# Designing a minibinder against antibiotic biosynthesis monooxygenase

This site on an antibiotic biosynthesis monooxygenase from the Terrabacteria group mixes hydrophobic side chains with arginines, a glutamate and exposed backbone. A binder has to cover the greasy surface while leaving the polar groups with partners or access to water. Every structure, contact and binding outcome here is computed rather than measured.

Target sequence: MGFRRAPLNDLYTHGRWVVKEGAQEKLRAAWQEFAEWTSENVPGAIPGQARLLEDLDDPRVFYSFGPWESLEAIAAWRANPGFQERIGRIREVLDSVETHTLRTVVAR

Starting binder sequence: MSEKERRELIKRLIVESIAAIKGLKASIEFLTKIKDGDAPEEDRKDAEFMIVFDEENVRVNKVMLREYREQLQ

Predicted complex (target, then binder):
């Protein structure tokens, strides 16, 4: 096994975002800026494929995911001061967050 | 890169991952004291929120550390 993981689209970050009542548009705007910053500034973020999705059953719940080139990129992203700043602002419109780091086991 | 250079790089990455885990656990310990203490409610919620991400980054670094060690087998 080589130093790098393959295939390159094997890794995803995932988030479950529960917004404060009425804060849906604030989350959408803040998450969009966060994703744009990530794509432009974080090595190993795969551009154009991140998604923020609304739960059709619970209007306060959103899910996000995006692919990454490596675990090293994900770890550096979460440690980045720019991440911490933006996540701090997003927290202001949330009741809770869950996050996960995932590897693909089936792809079609 | 030579096999010797590859092995030395991996050994350095192991050291870095161990250090990152140690720093993250110290951050979590600090934030937990804020979360469980008598700071203003907003500060306690901020600490709880940041712990979520620090804990996930501990898990990621542990996976990286395990995989680096396997590459030296």
């Amino acid at each position: 096994m080589g130093f790098r993981r393959a295939p390159l689209n094997d890794l995803y970050t995932h988030g479950r975002w529960v917004v404060k009542e009425g804060a849906q548009e604030k989350l959408r705007a803040a998450w969009q800026e966060f994703a744009e910053w990530t794509s432009e500034n974080v090595p190993g973020a795969i551009p154009g494929q991140a998604r923020l999705l609304e739960d059709l059953d619970d209007p306060r719940v959103f899910y996000s995911f995006g692919p990454w080139e490596s675990l090293e990129a994900i770890a550096a992203w979460r440690a980045n001061p720019g991440f911490q700043e933006r996540i701090g602002r997003i927290r202001e419109v949330l009741d809770s967050v869950e996050t996960h780091t995932l590897r693909t086991v089936v792809a079609r | 890169m030579s096999e010797k250079e590859r092995r030395e790089l991996i050994k350095r990455l192991i050291v870095e991952s161990i250090a990152a885990i140690k720093g993250l656990k110290a951050s979590i310990e600090f934030l937990t004291k804020i979360k469980d203490g008598d700071a203003p409610e907003e500060d306690r919620k901020d600490a709880e929120f940041m712990i979520v991400f620090d804990e996930e980054n501990v898990r990621v670094n542990k996976v990286m550390l395990r995989e680096y060690r396997e590459q030296l087998q």

The 73-residue binder meets the target through its second helix. All swaps are in the binder, and each mutant is compared with the parent, the best design so far.

## Mutant 1

Following p.Ser17Thr, p.Asp46Ala and p.Asn57Gln, the complex is predicted to be far less stable. No reliable pose emerges. Alanine cannot keep Asp46's salt bridge to target Arg91, and glutamine may be too long to reproduce Asn57's hydrogen bond to the target Ala75 backbone.

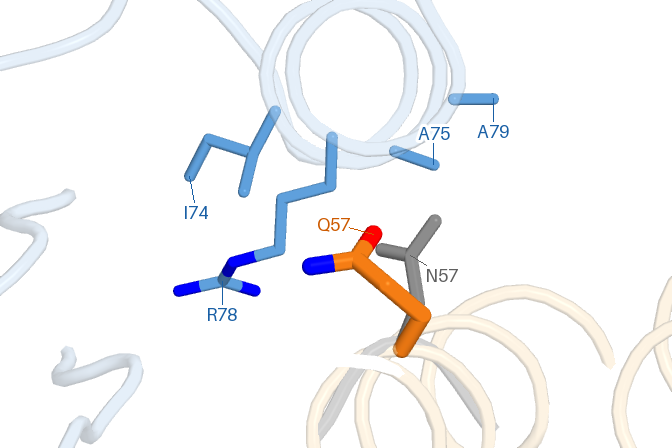
Swap p.Asn57Gln is overlaid on the parent's pose, with the old side chain gray, the new one orange, and target residues including Ala75 and Arg78 blue. Each close-up shows one of several predicted models, with close polar atoms joined by dashes; the text counts only contacts that most of the models share.

## Mutant 2

The prediction for p.Glu42Tyr, p.Phe53Trp and p.Val60Trp reads: probably a far worse binder. Its placement is uncertain. Tyrosine lacks the charge that pairs Glu42 with target Arg91, and the tryptophans may overfill the spaces occupied by binder Phe53 and Val60.

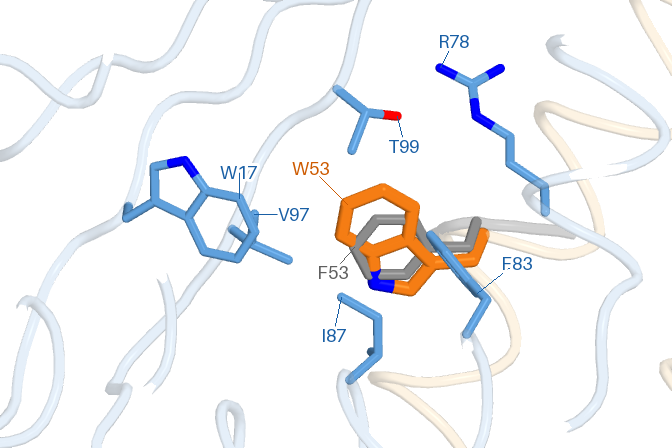
Swap p.Phe53Trp is shown with target Phe83, Ile87, Val97 and Thr99.

## Mutant 3

Through p.Phe53Val, p.Val60Asn and p.Met64Leu, the binder's predicted affinity falls sharply. No dependable pose is found. Valine probably cannot span target Phe83, Ile87, Val97 and Thr99 as Phe53 does, and asparagine puts a polar amide where Val60 meets target Leu71.

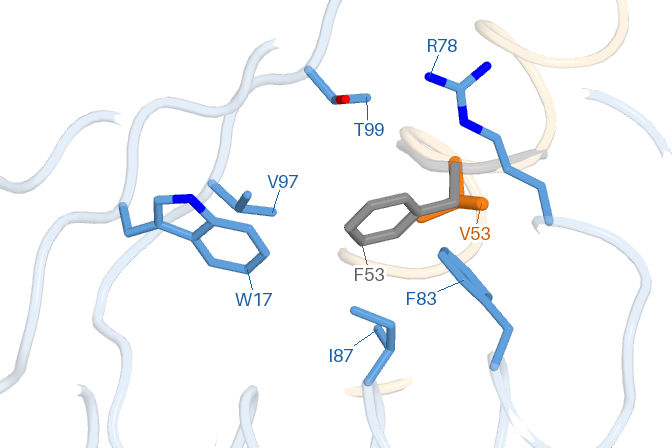
Swap p.Phe53Val is overlaid on the parent's pose near target Phe83, Ile87 and Val97.

## Mutant 4

Following p.Ile18Glu, p.Asp46Ile and p.Glu56Ala, the modelled complex is more stable. Ile46 rests against target Arg91 without the former salt bridge. Ala56 still touches target Arg78 but gives up Glu56's hydrogen bonds to target Thr101, while binder Arg59 gains one to the target Thr99 backbone. Position 18 stays off the interface. The smaller Ala56 may make room for Arg59, though no swap is tested alone. This mutant becomes the parent.

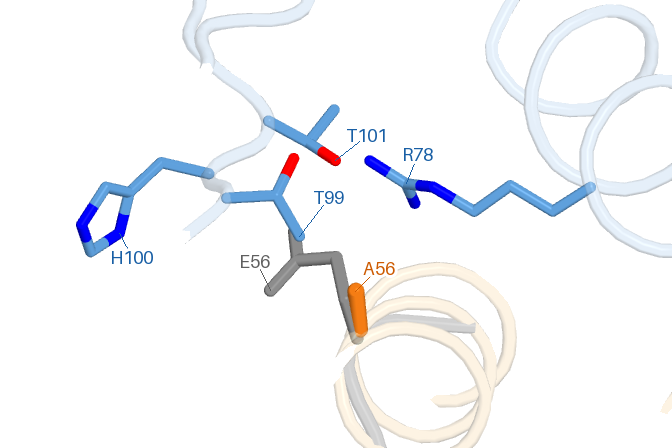
Swap p.Glu56Ala is shown with target Arg78, Thr99, His100 and Thr101.

## Mutant 5

For p.Ile46Val, p.Phe49His and p.Phe53Ile, the prediction is a much poorer binder. It cannot be placed reliably. The parent's Phe49 and Phe53 both cover target Ile87 and Val97, so smaller or more polar replacements plausibly weaken this hydrophobic center.

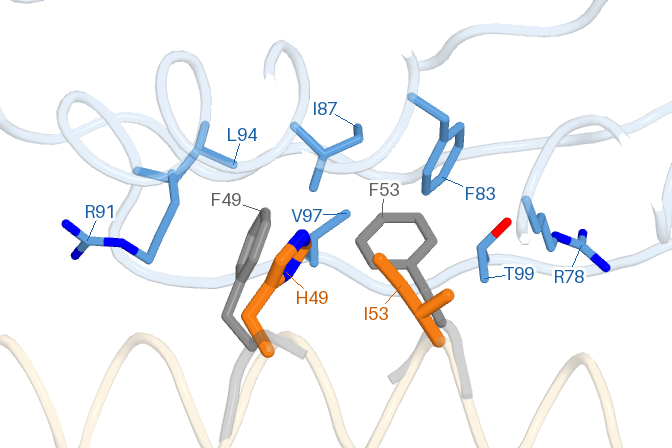
Swaps p.Phe53Ile and p.Phe49His are overlaid on the parent's pose near target Phe83, Ile87, Leu94 and Val97.

## Mutant 6

With p.Ala56Arg, p.Arg59Gln and p.Asn61Leu, computed affinity drops steeply. Arg56 takes over the hydrogen bond to the target Thr99 backbone, Gln59 loses steady contact, and position 61 still only grazes target Ala75. The contacts do not readily explain so large a loss.

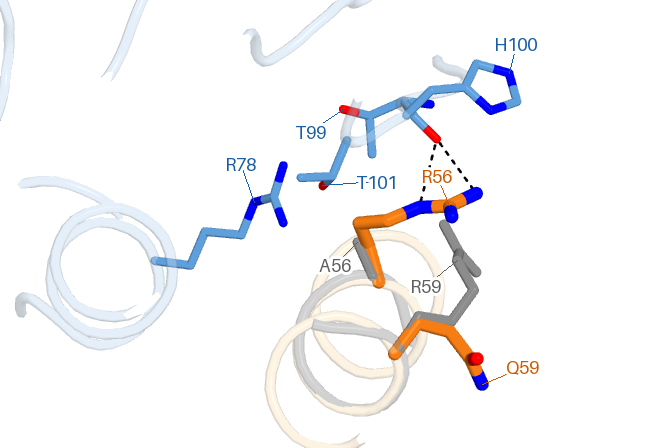
Swaps p.Ala56Arg and p.Arg59Gln appear with target Arg78, Thr99 and His100.

## Mutant 7

Following p.Glu42Lys, p.Phe49Asn and p.Phe53Tyr, the complex is expected to be far less stable. Charge reversal at 42 removes the salt bridge to target Arg91. Asn49 loses target Ile87, Leu94 and Val97, Tyr53 also loses Val97, and binder Arg59's hydrogen bond disappears. Added polarity seems ill suited to this hydrophobic patch.

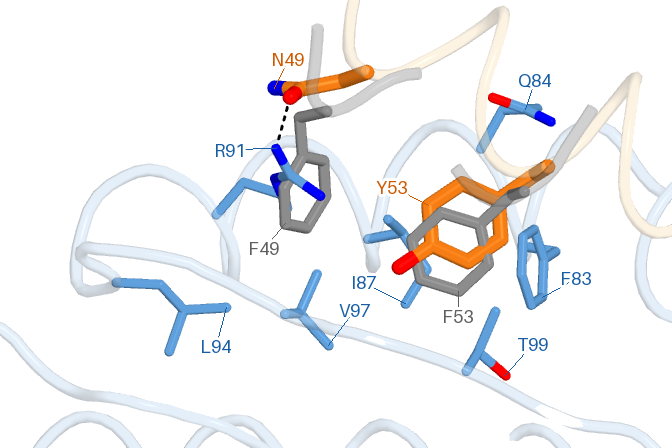
Swaps p.Phe53Tyr and p.Phe49Asn appear with target Phe83, Ile87, Arg91 and Val97.

## Mutant 8

The prediction for p.Phe49Leu, p.Ala56Gly and p.Tyr68Phe reads: probably a worse binder. Leu49 keeps Phe49's partners, and the Gly56 backbone hydrogen-bonds to target Arg78. Phe68, however, lacks the hydroxyl that bonds to target Glu72. That loss, leucine's smaller surface and glycine's tendency to loosen helices could each contribute.

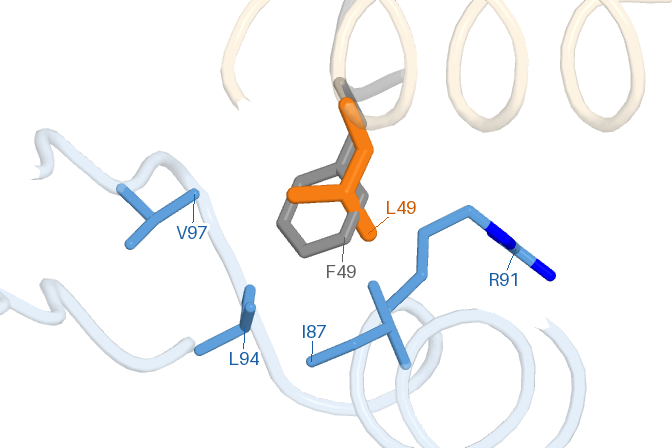
Swap p.Phe49Leu is shown with target Ile87, Arg91, Leu94 and Val97.

## Mutant 9

With p.Ser2Thr, p.Glu55Lys and p.Asn61Met, predicted affinity holds about steady. Binder positions 2 and 55 make no lasting target contact before or after, and Met61 only brushes target Ala75, as Asn61 does. These swaps are not carried forward.

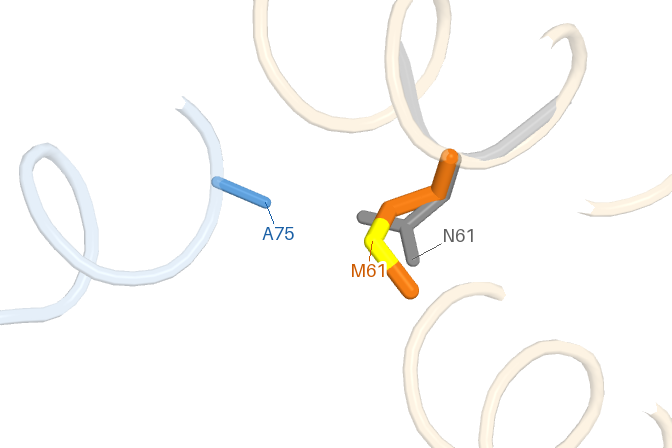
Swap p.Asn61Met is shown beside target Ala75.

## Mutant 10

Following p.Glu42Asp, p.Phe49Met and p.Val63Trp, the computed complex is much less stable. With no trustworthy pose, the causes are conjectural. Aspartate may fall short of target Arg91, methionine replaces a rigid ring with a flexible chain, and tryptophan may fit target Leu71 less well than valine.

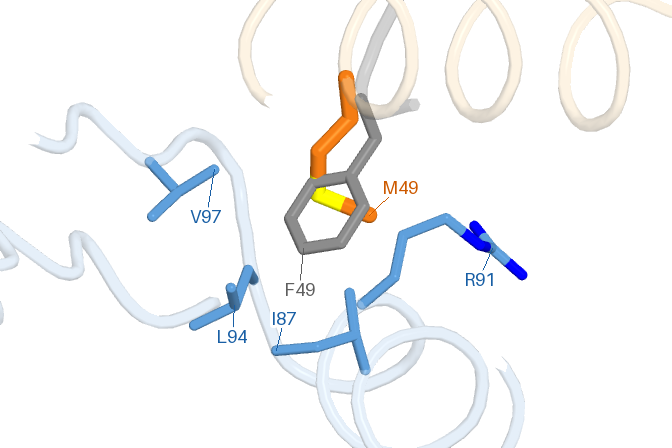
Swap p.Phe49Met is overlaid on the parent's pose near target Ile87, Arg91, Leu94 and Val97.

## Mutant 11

For p.Glu42Gln, p.Met64Tyr and p.Tyr68Leu, the prediction is a far weaker binder. Neutral Gln42 hardly meets target Arg91, Leu68 loses the hydrogen bond to target Glu72, and binder Arg59 releases target Thr99. Tyr64 now bonds to target Glu72 and binder Val60 gains target Ile74 and Ala75, apparently without compensating.

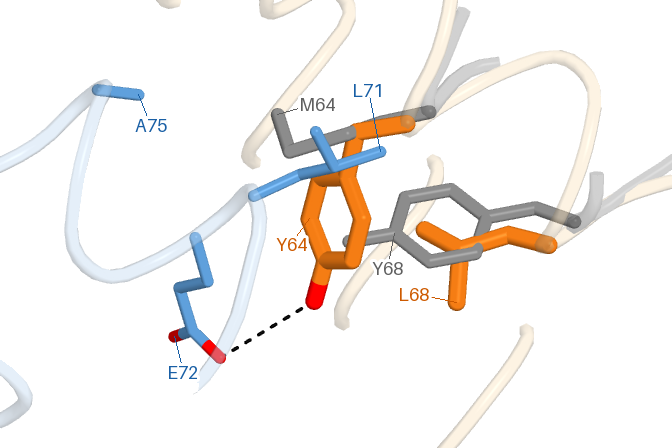
Swaps p.Met64Tyr and p.Tyr68Leu appear with target Leu71, Glu72 and Ala75.

## Mutant 12

Through p.Ile46Trp, p.Phe49Asp and p.Met64His, modelled affinity falls sharply. The binder finds no convincing pose. Burying aspartate among target Ile87, Leu94 and Val97 would mean stripping water from a charge, a likely cost, although the other swaps also alter packing positions.

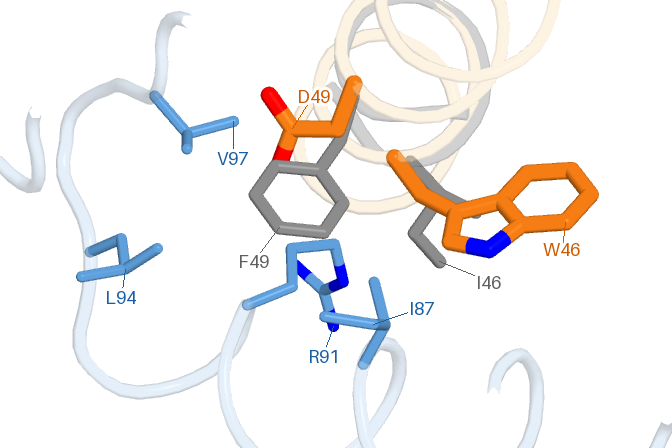
Swaps p.Phe49Asp and p.Ile46Trp are overlaid on the parent's pose near target Ile87, Arg91 and Leu94.

## Mutant 13

Following p.Glu42Gly, p.Phe53Leu and p.Glu67Asp, the predicted complex is far less stable. Gly42 and Asp67 lose the salt bridges to target Arg91 and Arg103, respectively. Leu53 keeps target Phe83 and Ile87 but misses Val97 and Thr99, and binder Ala56 no longer rests on target Arg78. Each swap shortens a side chain, suggesting that reach matters even when charge or hydrophobicity is conserved.

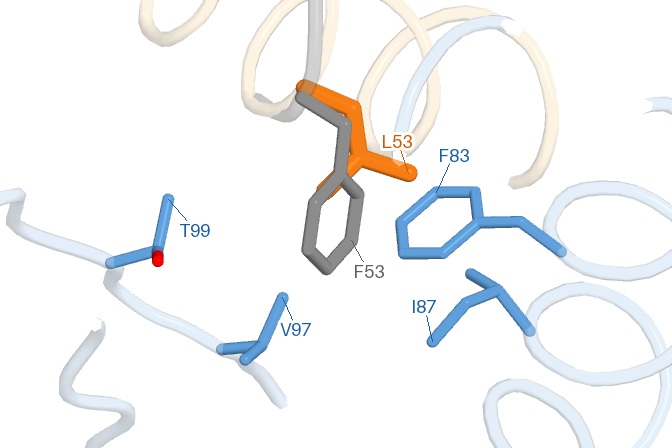
Swap p.Phe53Leu is shown with target Phe83, Ile87, Val97 and Thr99.

## Mutant 14

The prediction for p.Phe49Ile, p.Asn57Ser and p.Met64Tyr reads: probably a much worse binder. Ile49 loses target Ile87 and Leu94, Ser57 loses the bond to the target Ala75 backbone, and Tyr64 trades target Glu72 for Ala75. The binder shifts and its Ala56 leaves target Arg78, perhaps because the replaced residues help hold the helix in register.

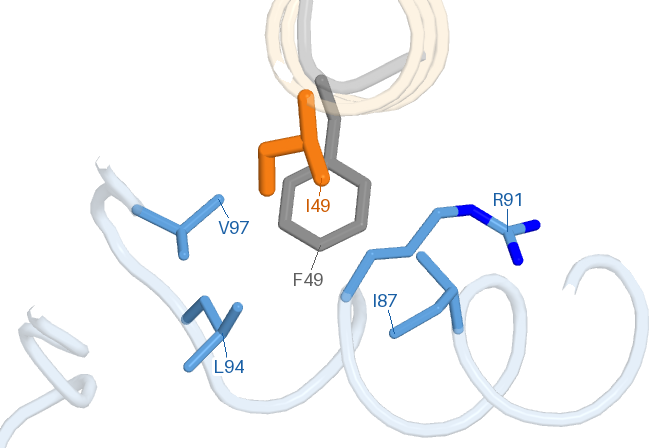
Swap p.Phe49Ile is shown with target Ile87, Arg91, Leu94 and Val97.

## Mutant 15

With p.Ile46Leu, p.Asn57Gly and p.Tyr68Trp, expected affinity drops greatly. Leu46 still lies against target Arg91, and Trp68 touches target Glu72 without the old hydrogen bond. Gly57 loses target Ala75 and scarcely reaches Arg78. Missing hydrogen bonds and a more flexible helix are plausible causes.

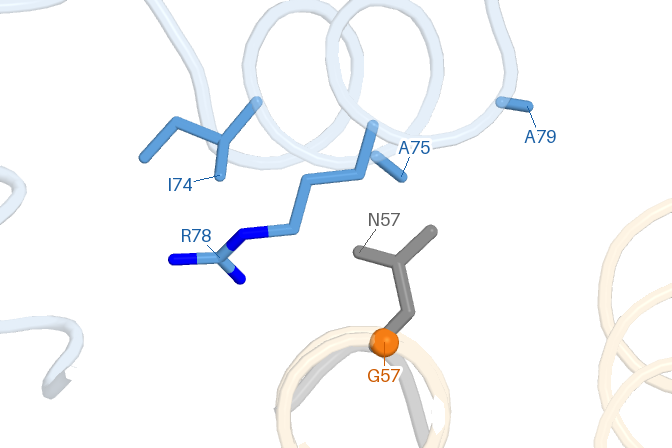
Swap p.Asn57Gly is shown with target Ile74, Ala75, Arg78 and Ala79.

## Mutant 16

Following p.Ser17Thr, p.Met50Phe and p.Asn61Met, the complex is predicted to be more stable. Where Met50 has no lasting contact, Phe50 lies against target Gln84 and Ile87. Met61 settles onto target Ala75, position 17 stays off the interface, and binder Ala56 eases away from target Arg78. Since p.Asn61Met also occurs in the neutral mutant 9, the new ring is the likeliest contributor, though it is not isolated. This mutant becomes the parent.

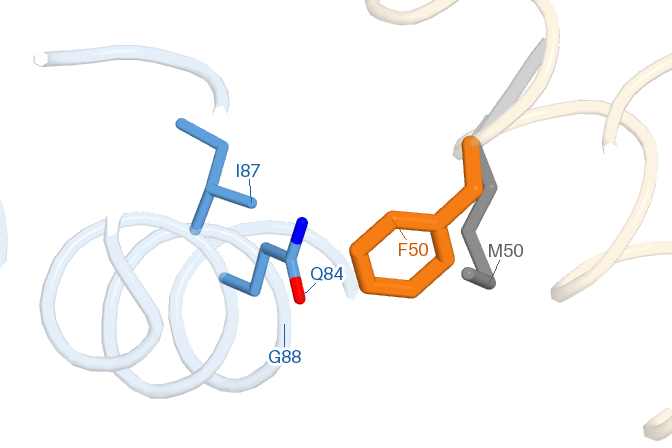
Swap p.Met50Phe is shown with target Gln84, Ile87 and Gly88.

## Mutant 17

For p.Val52Leu, p.Asn57Lys and p.Glu67Asp, the prediction is a far poorer binder. Its pose is unresolved. The parent's Asn57 hydrogen-bonds to target Ala75 and Arg78, whereas lysine may repel that arginine. Asp67 may again be too short to pair with target Arg103.

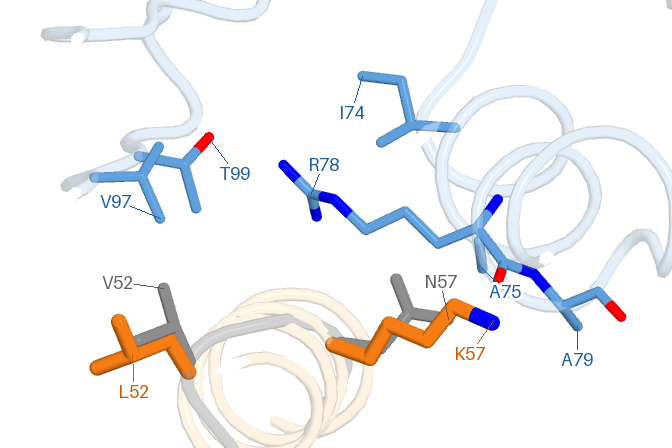
Swaps p.Asn57Lys and p.Val52Leu are overlaid on the parent's pose near target Ala75, Arg78, Val97 and Thr99.

## Mutant 18

Through p.Ile46Lys, p.Val52Ala and p.Ala56Met, computed affinity falls. Lys46 stays against target Arg91, bringing like charges together, and Ala52 loses a marginal contact. Met56 lies on target Arg78 and Thr99, while binder Asn57 and Arg59 lose their respective hydrogen bonds to them, possibly through crowding. Binder Phe49 also loses target Leu94.

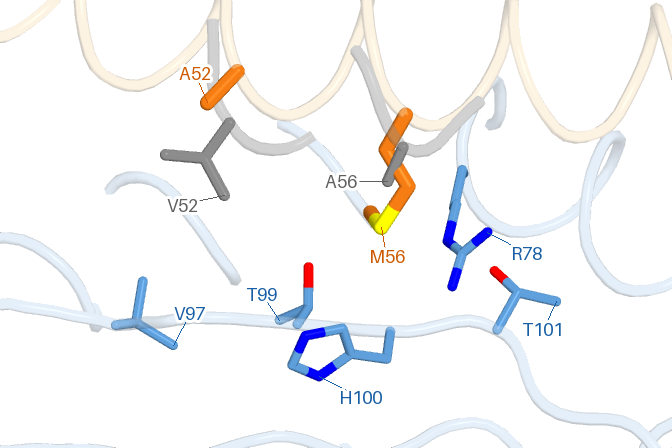
Swaps p.Ala56Met and p.Val52Ala appear with target Arg78, Val97 and Thr99.

## Mutant 19

Following p.Ala56Glu, p.Val63Trp and p.Glu67Trp, the modelled complex is far less stable. Glu56 regains its hydrogen bonds to target Thr101, but binder Arg59 lets go of target Thr99. Trp63 only skims target Leu71, and Trp67 forfeits the salt bridge to target Arg103. These losses seem to outweigh the restored bonds.

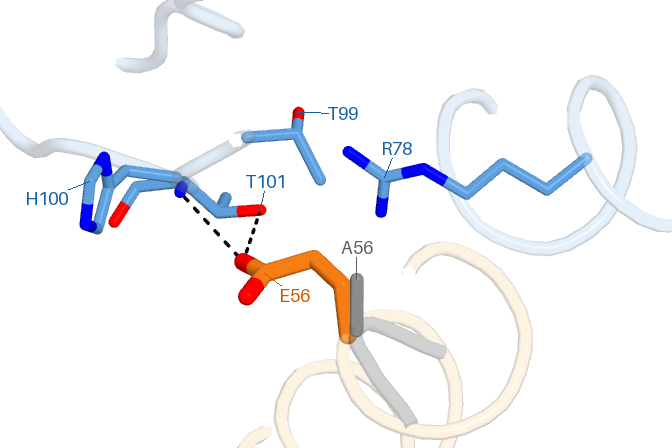
Swap p.Ala56Glu is shown with target Arg78, Thr99, His100 and Thr101.

## What the predictions favor

Mutant 16 is the best design overall and is predicted to bind far better than the start. It carries p.Ile18Glu, p.Asp46Ile and p.Glu56Ala from mutant 4, plus p.Ser17Thr, p.Met50Phe and p.Asn61Met.

Final binder sequence: MSEKERRELIKRLIVETEAAIKGLKASIEFLTKIKDGDAPEEDRKIAEFFIVFDEANVRVMKVMLREYREQLQ

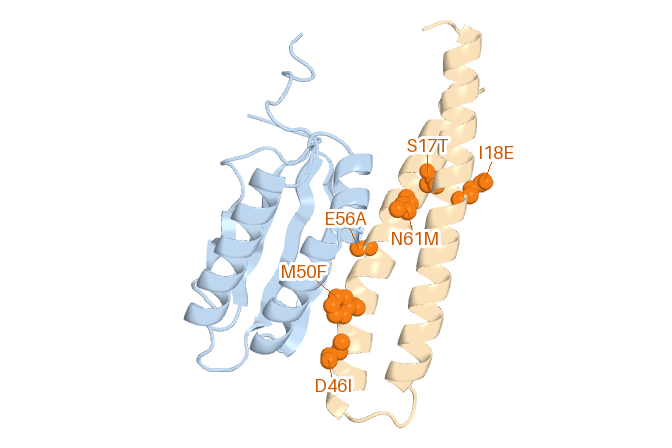
The final complex shows the target in pale blue, the binder in pale orange, and side chains that differ from the start as orange spheres.

Because the swaps come in groups, preferences at single positions are inferences. The predictions favor a hydrophobic center of binder Phe49, Phe50 and Phe53 around target Ile87, extending to target Phe83, Leu94 and Val97. Nonpolar side chains flank it: Ile46 on target Arg91, and Val60, Met61, Val63 and Met64 around target Leu71 and Ala75.

The favored polar residues combine suitable chemistry with enough reach. Binder Glu42 and Glu67 pair with target Arg91 and Arg103, binder Asn57 and Arg59 bond to the target backbone at Ala75 and Thr99, and binder Tyr68 bonds to target Glu72. Alanine is favored at binder position 56, where it appears to leave its neighbors room.

The predictions argue against replacing the binder's Phe49, Phe53 or Asn57, shortening or neutralizing its salt-bridging glutamates, and putting glycine or tryptophan at the interface positions where they were tried.